A histidine on a helix of the bacterial protein YtsP is the landmark of this binding site, which also takes in a neighbouring helix and a short loop. The binder was a 94-residue helical minibinder.

Target sequence: MKEDLLNRQLETLLANETNLIANLANASALLYHSLPEINWAGFYLYDEGKDELVLGPFQGNVACVRIQMGKGVCGNSFLEQKTLLIKDVSTFKGHIACDAASRSEIVIPLSKKGSRIGVLDIDSPKTARFKEEDRCRLERFAEILLKSC

Starting binder: SIEEAALQLRKAIVIGQVANQEAAGQTKRLVEASGSPKAPEWFREIREHRAALKRLQEELFEIEPTDKKELRKLQEKVKARLARIARFKARVQN

Computed backbone of the complex, before any changes:
């Protein structure tokens, strides 16, 4: 069984490092420089005290700092604890347009040992950029990341 | 320790791979947008860098855990390859 190149690179970068922020920063850079046709890759982290998502490490244009529970793709993915693969953000009810150039998006919730940590969010300026193969690869990416943190 | 140094070299090789992958993506975008007469040369260089990084990974895997001399020699090779990739990436961006 052969692990995908992106995920092998992630494993190497995370080796012997347990700091969450550092690992998220490197993971964001790895995604941003490795995936073709994306314009943003990063994380939103759950702020339990305010019950909202707050901008974490990322690569791309400046972004919304806070996202309310159940708002936008990120807020819905986190609330449902379910990967959302959006072929066209203009058709997503309640979409938050943090970057007007984004047309498609994938959001993967991050949970470890029953604790909801946040979401991984990746945007593309092209519609339907993310396919089922990307979903599988990126869900595995998130699993690998969380094992190190 | 020698194990920590080996791990840092593994991470450095990944850094080189990612830089080379970025250069490949930029080359593809330039070809798609307007074409580039340099694209065949740049794709050859991308393949050369990829092959060189793979050889460095294989060399690192074969080094005995106690062989500091060979590890230091490999460290210099990795450093040199990363510098070449960085210069290549800058050329593709211009």
């Amino acid at each position: 069984m052969k692990e995908d190149l992106l995920n092998r690179q992630l494993e190497t970068l995370l080796a012997n490092e347990t700091n969450l922020i550092a690992n998220l920063a490197n993971a964001s850079a790895l995604l941003y420089h490795s995936l073709p046709e994306i314009n943003w890759a990063g994380f939103y982290l759950y702020d339990e005290g305010k019950d909202e998502l707050v901008l974490g490490p990322f690569q791309g244009n400046v972004a919304c700092v806070r996202i309310q529970m159940g708002k936008g793709v990120c807020g819905n993915s986190f609330l449902e604890q379910k990967t959302l693969l959006i072929k066209d953000v203009s058709t997503f009810k309640g979409h938050i347009a943090c970057d007007a150039a984004s047309r498609s998006e994938i959001v993967i919730p991050l949970s470890k040992k029953g604790s909801r940590i946040g979401v991984l969010d990746i945007d593309s300026p092209k519609t339907a950029r993310f396919k089922e193969e990307d979903r599988c690869r990126l869900e595995r990416f998130a699993e690998i990341l969380l094992k190190s943190c | 320790s020698i194990e920590e140094a080996a791990l840092q070299l593994r991470k450095a090789i990944v850094i080189g791979q990612v830089a080379n992958q970025e250069a490949a993506g930029q080359t593809k975008r330039l070809v798609e947008a307007s074409g580039s007469p340099k694209a065949p040369e740049w794709f050859r260089e991308i393949r050369e860098h990829r092959a060189a990084l793979k050889r460095l990974q294989e060399e690192l895997f074969e080094i005995e855990p106690t062989d500091k001399k060979e590890l230091r020699k490999l460290q210099e090779k990795v450093k040199a390859r990363l510098a070449r990739i960085a210069r290549f990436k800058a050329r593709v961006q211009n």

Every structure and verdict here came from a prediction of the interface, with no experiment behind it.

At the start, the binder relied on its first helix. Its Leu7 lay against target Ala15 and Asn16, with Lys11 beside it at the same loop, and its Val14 covered target Gln9, Thr12 and Leu13. Further along, binder Gln17 and Gln21 hydrogen-bonded to target Gln9, while binder Val18 and Glu22 met the landmark His33.

## Candidate 1: Lys11 and Gln17

With alanine in place of Lys11 and methionine in place of Gln17, predicted binding fell sharply. The lysine had rested on target Thr12, Leu13 and Ala15 and hydrogen-bonded to the Ala15 backbone, while the glutamine had bonded to target Gln9. The edited binder could not be placed reliably, so neither loss can be singled out.

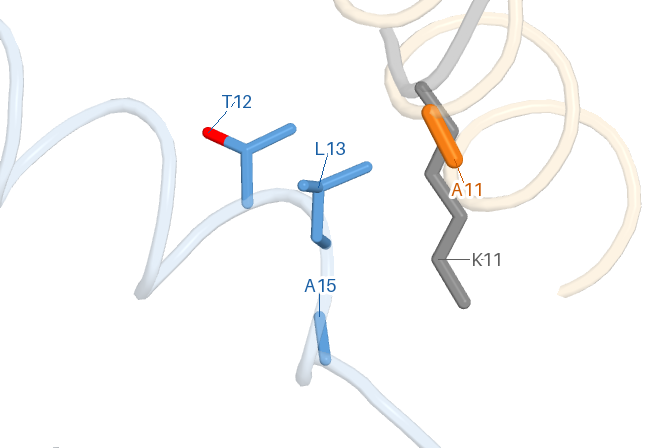
Alanine in place of Lys11 near target Thr12, Leu13 and Ala15, with the old side chain gray, the new one orange and target residues blue. Only one of the repeated predictions is pictured each time, with dashes for its possible hydrogen bonds; the discussion ignores those that don't recur across predictions.

## Candidate 2: Gln21 and Glu22

For leucine in place of Gln21 plus alanine in place of Glu22, the computed verdict was beneficial. Leucine traded hydrogen bonds to target Gln9 and Ser34 for packing against His33 and Ser34. Alanine gave up the hydrogen bond to target His33 but stayed against it. Nonpolar cover may suit this ring because it costs less to strip of water. Both edits were carried forward.

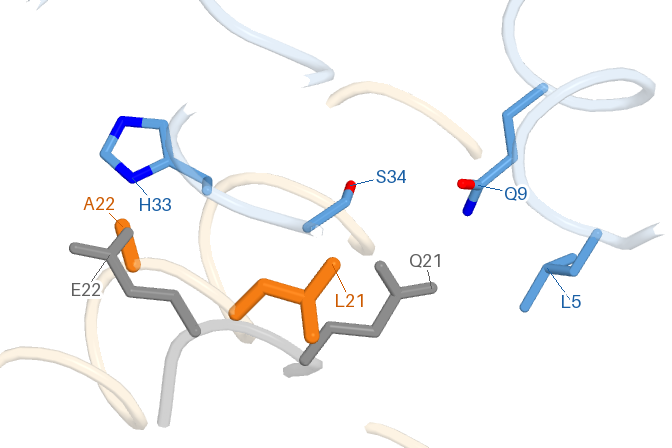
Leucine in place of Gln21 and alanine in place of Glu22, with target Leu5, Gln9, His33 and Ser34.

## Candidate 3: Arg87

My read on alanine in place of Arg87 was a large gain in predicted affinity. Neither residue, on the binder's third helix, made a lasting target contact. On its second helix, however, Gln57 now reached target Leu5, and Phe61 reached target Leu5 and Arg8. The effect was presumably indirect, perhaps a change in how the helices settled. The edit joined the best design so far.

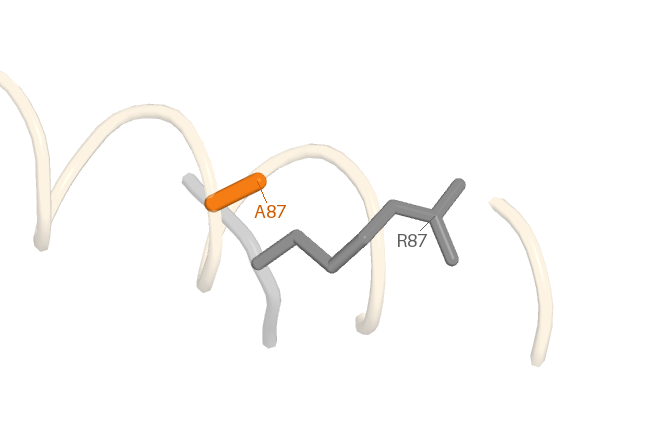
Alanine in place of Arg87, with the old binder laid onto the new pose and no target residue close enough to draw.

## Candidate 4: Lys11 and Gln17

Leucine in place of Lys11, with glycine in place of Gln17, greatly weakened modelled affinity. The binder shifted, leaving its Leu11 without a stable partner and its Gly17 just grazing target His33. The hydrogen bonds these positions had made to target Ala15 and Gln9 were gone. Glycine may also have loosened the helix.

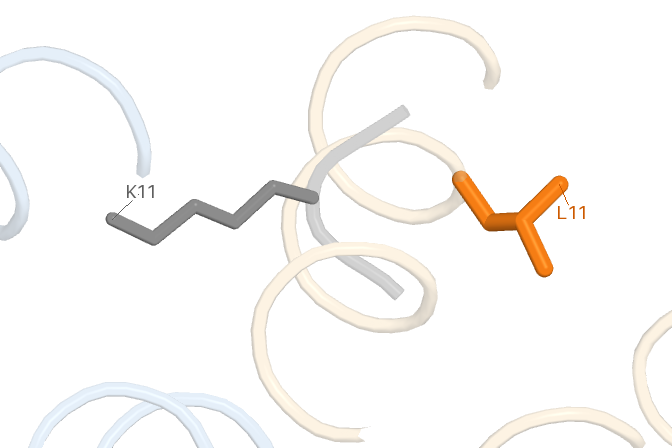
Leucine in place of Lys11, with the old binder overlaid on the new pose and no target residue near enough to show.

## Candidate 5: Gln17 and Leu21

Placed in the best design so far, leucine in place of Gln17 and aspartate in place of Leu21 were unfavorable to predicted binding. Binder Leu17 only brushed target Gln9, losing the hydrogen bond, and Asp21 kept target His33 but lost Ser34. Binder Glu58 took over from Gln57 against target Leu5. I suspected the cost of partly burying a charge, though this pair could not establish that.

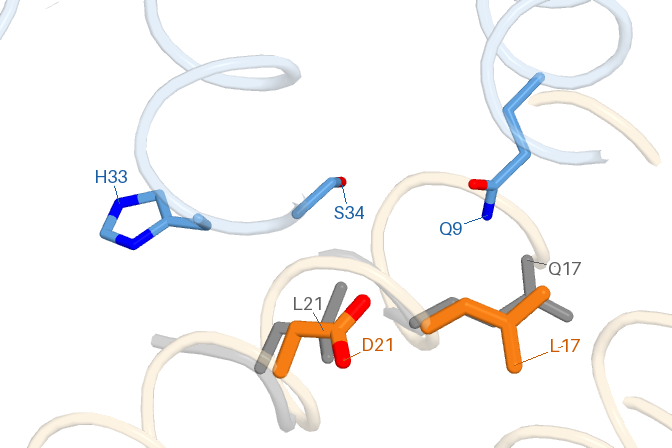
Aspartate in place of Leu21 and leucine in place of Gln17, with target Gln9, His33 and Ser34.

## Candidate 6: Lys11 and Phe61

For tyrosine in place of Lys11 and tryptophan in place of Phe61, the predicted outcome was a large loss of affinity. Tyrosine met target Leu13 and hydrogen-bonded to Asn26, abandoning Thr12 and Ala15. Tryptophan kept only Arg8 of the target's Leu5, Arg8 and Gln9 patch. Binder Leu7 and Gln57 also lost target Ala15 and Leu5, respectively, suggesting that one or both bulky rings disturbed the fit.

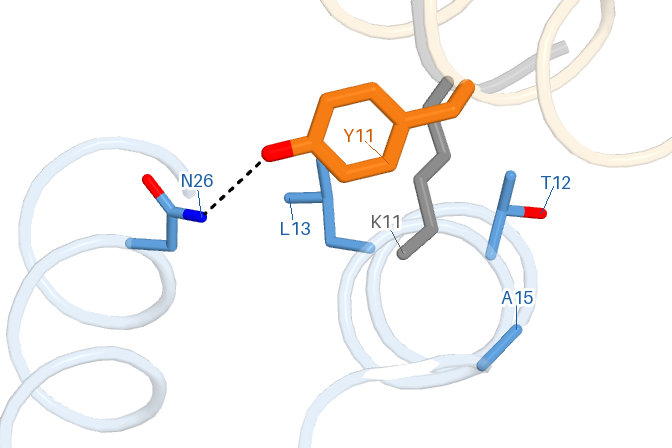
Tyrosine in place of Lys11, with target Thr12, Leu13, Ala15 and Asn26.

## Candidate 7: Ala22 and Glu58

Predicted binding was reduced with leucine in place of Ala22 and methionine in place of Glu58. Leucine sat against target His33 as alanine had. Methionine pressed on target Leu5, which glutamate had hardly reached, and binder Lys54 joined it as Gln57 came away. These contacts do not clearly explain the loss.

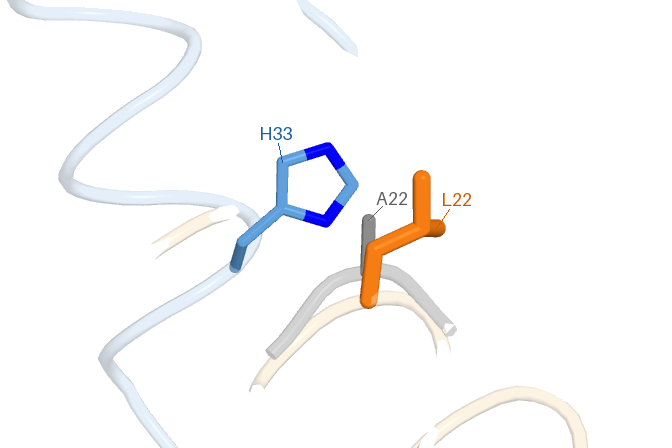
Leucine in place of Ala22, beside target His33.

## Candidate 8: Leu21

On its own, aspartate in place of Leu21 was computed to be strongly detrimental. Close packing on target His33 and Ser34 dwindled to a light touch, and the binder's second helix let go of target Leu5 and Arg8. A short, charged side chain probably could not supply leucine's cover. The milder loss in candidate 5 hinted that binder Leu17 had cushioned the damage.

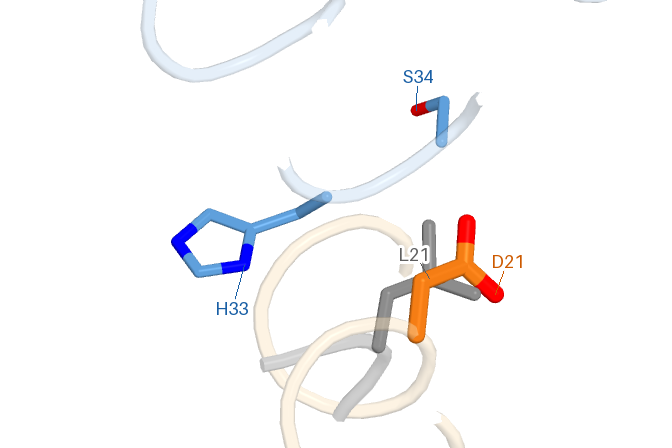
Aspartate in place of Leu21, with target His33 and Ser34.

## Candidate 9: Leu7 and Leu21

I read threonine in place of Leu7, together with glutamine in place of Leu21, as a large loss in expected affinity. The shorter threonine scarcely reached target Ala15 and Asn16. Glutamine recovered its hydrogen bonds to target Gln9 and Ser34, but leucine's packing went, as did the second helix's hold on target Leu5 and Arg8. The restored bonds evidently did not compensate.

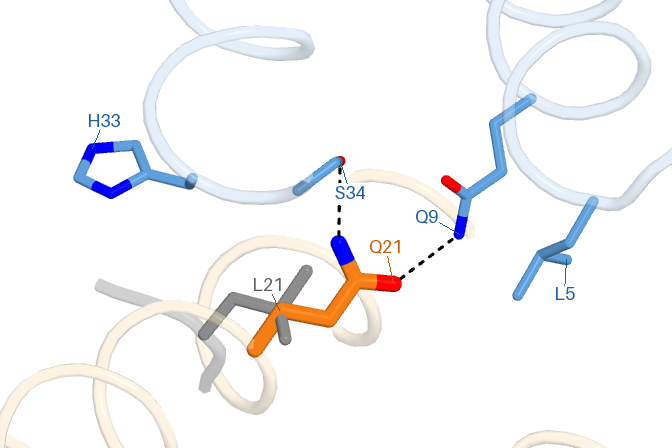
Glutamine in place of Leu21, with target Leu5, Gln9, His33 and Ser34.

## Candidate 10: Val18 and Ala22

Tyrosine in place of Val18 and histidine in place of Ala22 weakened predicted affinity severely. Both stayed against target His33 and added hydrogen bonds to it, and tyrosine also reached target Ala29. Binder Leu21, however, lost target Ser34. Crowding is a plausible cause, although the contacts alone would not suggest so large a drop.

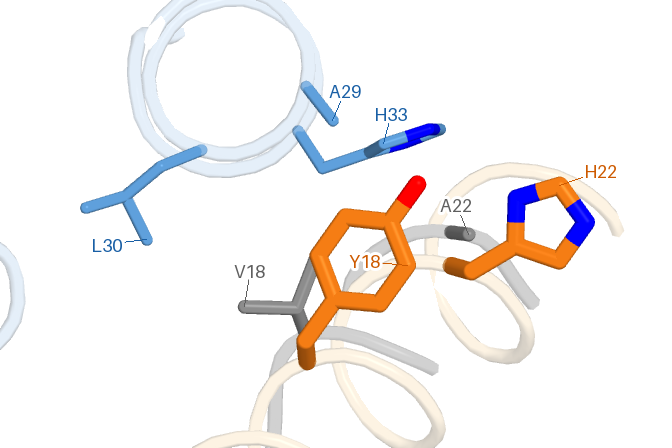
Tyrosine in place of Val18 and histidine in place of Ala22, with target Ala29, Leu30 and His33.

## Candidate 11: Gln57

In the best design so far, glutamate in place of Gln57 was highly unfavorable to modelled binding. The side chain left target Leu5, and binder Phe61 lost target Leu5, Arg8 and Gln9. Glutamate and glutamine are nearly the same shape, so the added charge was the likely problem beside a greasy leucine.

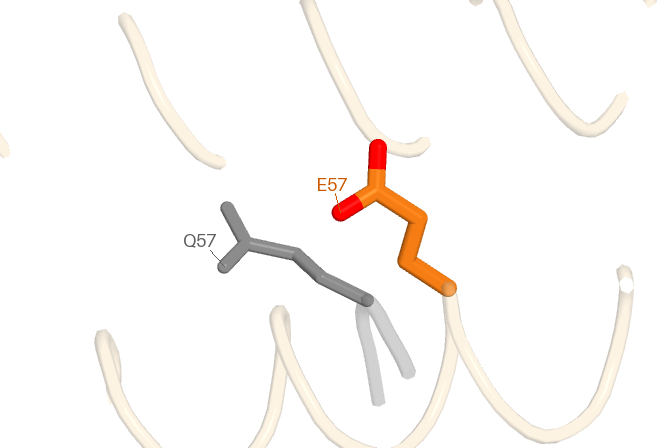
Glutamate in place of Gln57, with the old binder laid onto the new pose and no target residue within drawing range.

## Candidate 12: Phe61

The prediction for methionine in place of Phe61 was a steep loss of affinity. The ring had spanned target Leu5, Arg8 and Gln9, whereas methionine found no consistent contact, and binder Gln57 slipped off target Leu5. Hydrophobicity alone seemed insufficient without a flat, rigid shape. As in candidate 11, editing one of these two binder residues dislodged the other.

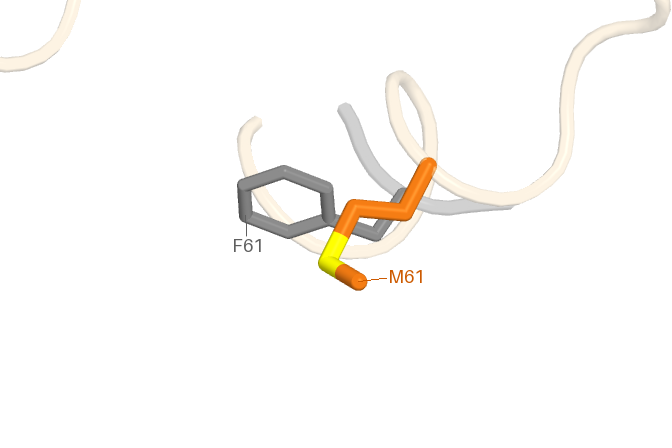
Methionine in place of Phe61, with the old binder overlaid on the new pose and no target residue close enough to show.

## Candidate 13: Ile15

With tyrosine in place of Ile15, predicted binding was essentially unchanged. Tyrosine leaned on target Leu13, which isoleucine had only skimmed. The added contact brought no clear benefit, and the edit was not kept.

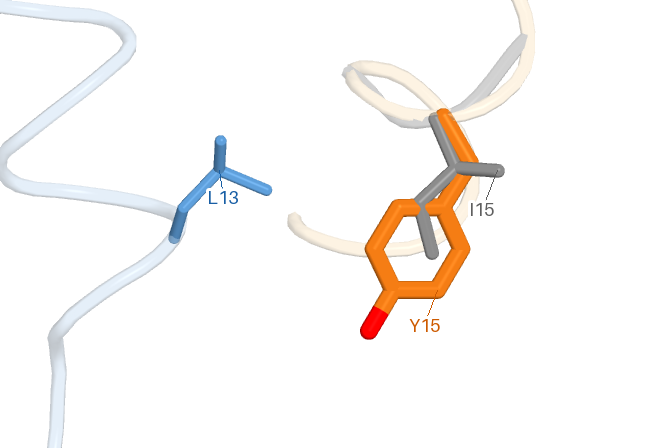
Tyrosine in place of Ile15, beside target Leu13.

## Candidate 14: Leu21

The computed verdict on histidine in place of Leu21 was strongly detrimental. Histidine made only glancing contact with target His33 and Ser34, where leucine had fitted closely. Taken with the aspartate result, this suggested that the spot prefers an aliphatic side chain to a polar one.

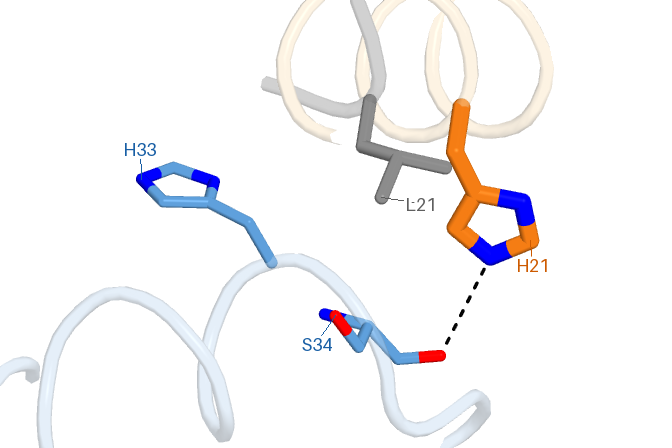
Histidine in place of Leu21, with target His33 and Ser34.

## Candidate 15: Gln17 and Lys54

My read on leucine in place of Gln17 plus histidine in place of Lys54 was a gain in predicted affinity. Leucine surrendered the hydrogen bond to target Gln9 and made little contact, but binder Gln57 now settled against that residue. Histidine rested on target Leu5, which lysine had only grazed. A better-seated second helix may explain the gain, though neither edit was tested alone. Both were kept.

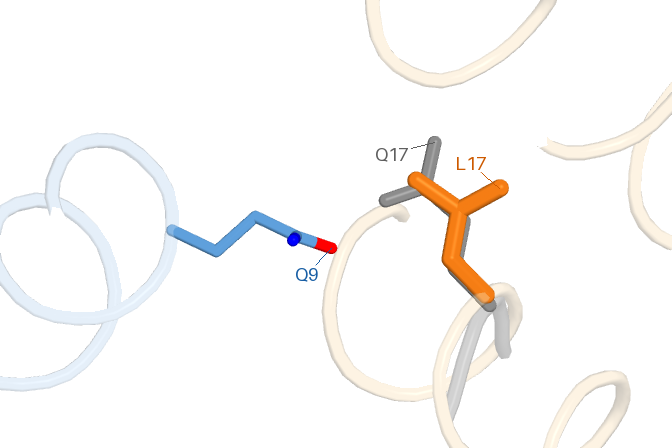
Leucine in place of Gln17, beside target Gln9.

## What this target wants

Candidate 15 was the best overall and was predicted to bind far better than the start. It carried Leu17, Leu21, Ala22, His54 and Ala87.

Final binder: SIEEAALQLRKAIVIGLVANLAAAGQTKRLVEASGSPKAPEWFREIREHRAALHRLQEELFEIEPTDKKELRKLQEKVKARLARIAAFKARVQN

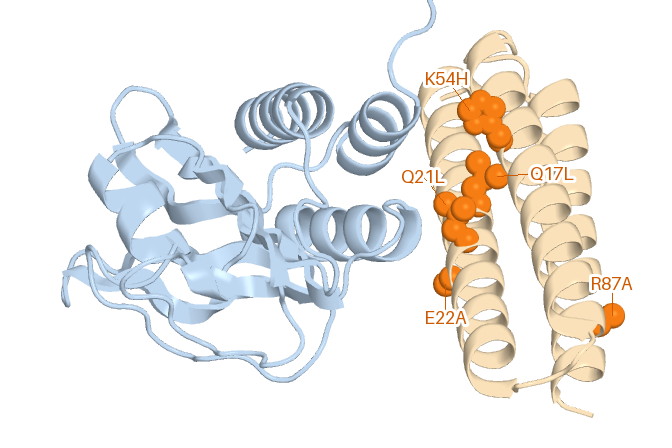
The final complex, with the target pale blue, the binder pale orange and side chains that differ from the start as orange spheres.

The final interface was confidently modelled. Along the binder's first helix, the predictions favored Leu7 against target Ala15 and Asn16, Lys11 bonding to the target's Ala15 backbone, and Val14 over target Gln9, Thr12 and Leu13. The first two were only changed alongside other edits, and Val14 was never varied. Around target His33, they favored modest nonpolar side chains: binder Val18, Ala22 and especially Leu21. Binder Lys28 formed a salt bridge with target Glu37, while binder Glu32 put a like charge near it, both untested.

At target Leu5, Arg8 and Gln9, the predictions favored the binder's neutral Gln57 and aromatic Phe61, with His54 alongside and indirect help from a small residue at position 87. They argued against polar side chains at binder position 21, negative charge at 57, a flexible chain at 61, and bulky rings at 18 and 22 together. Extra hydrogen bonds did not rescue candidates that disturbed this packing.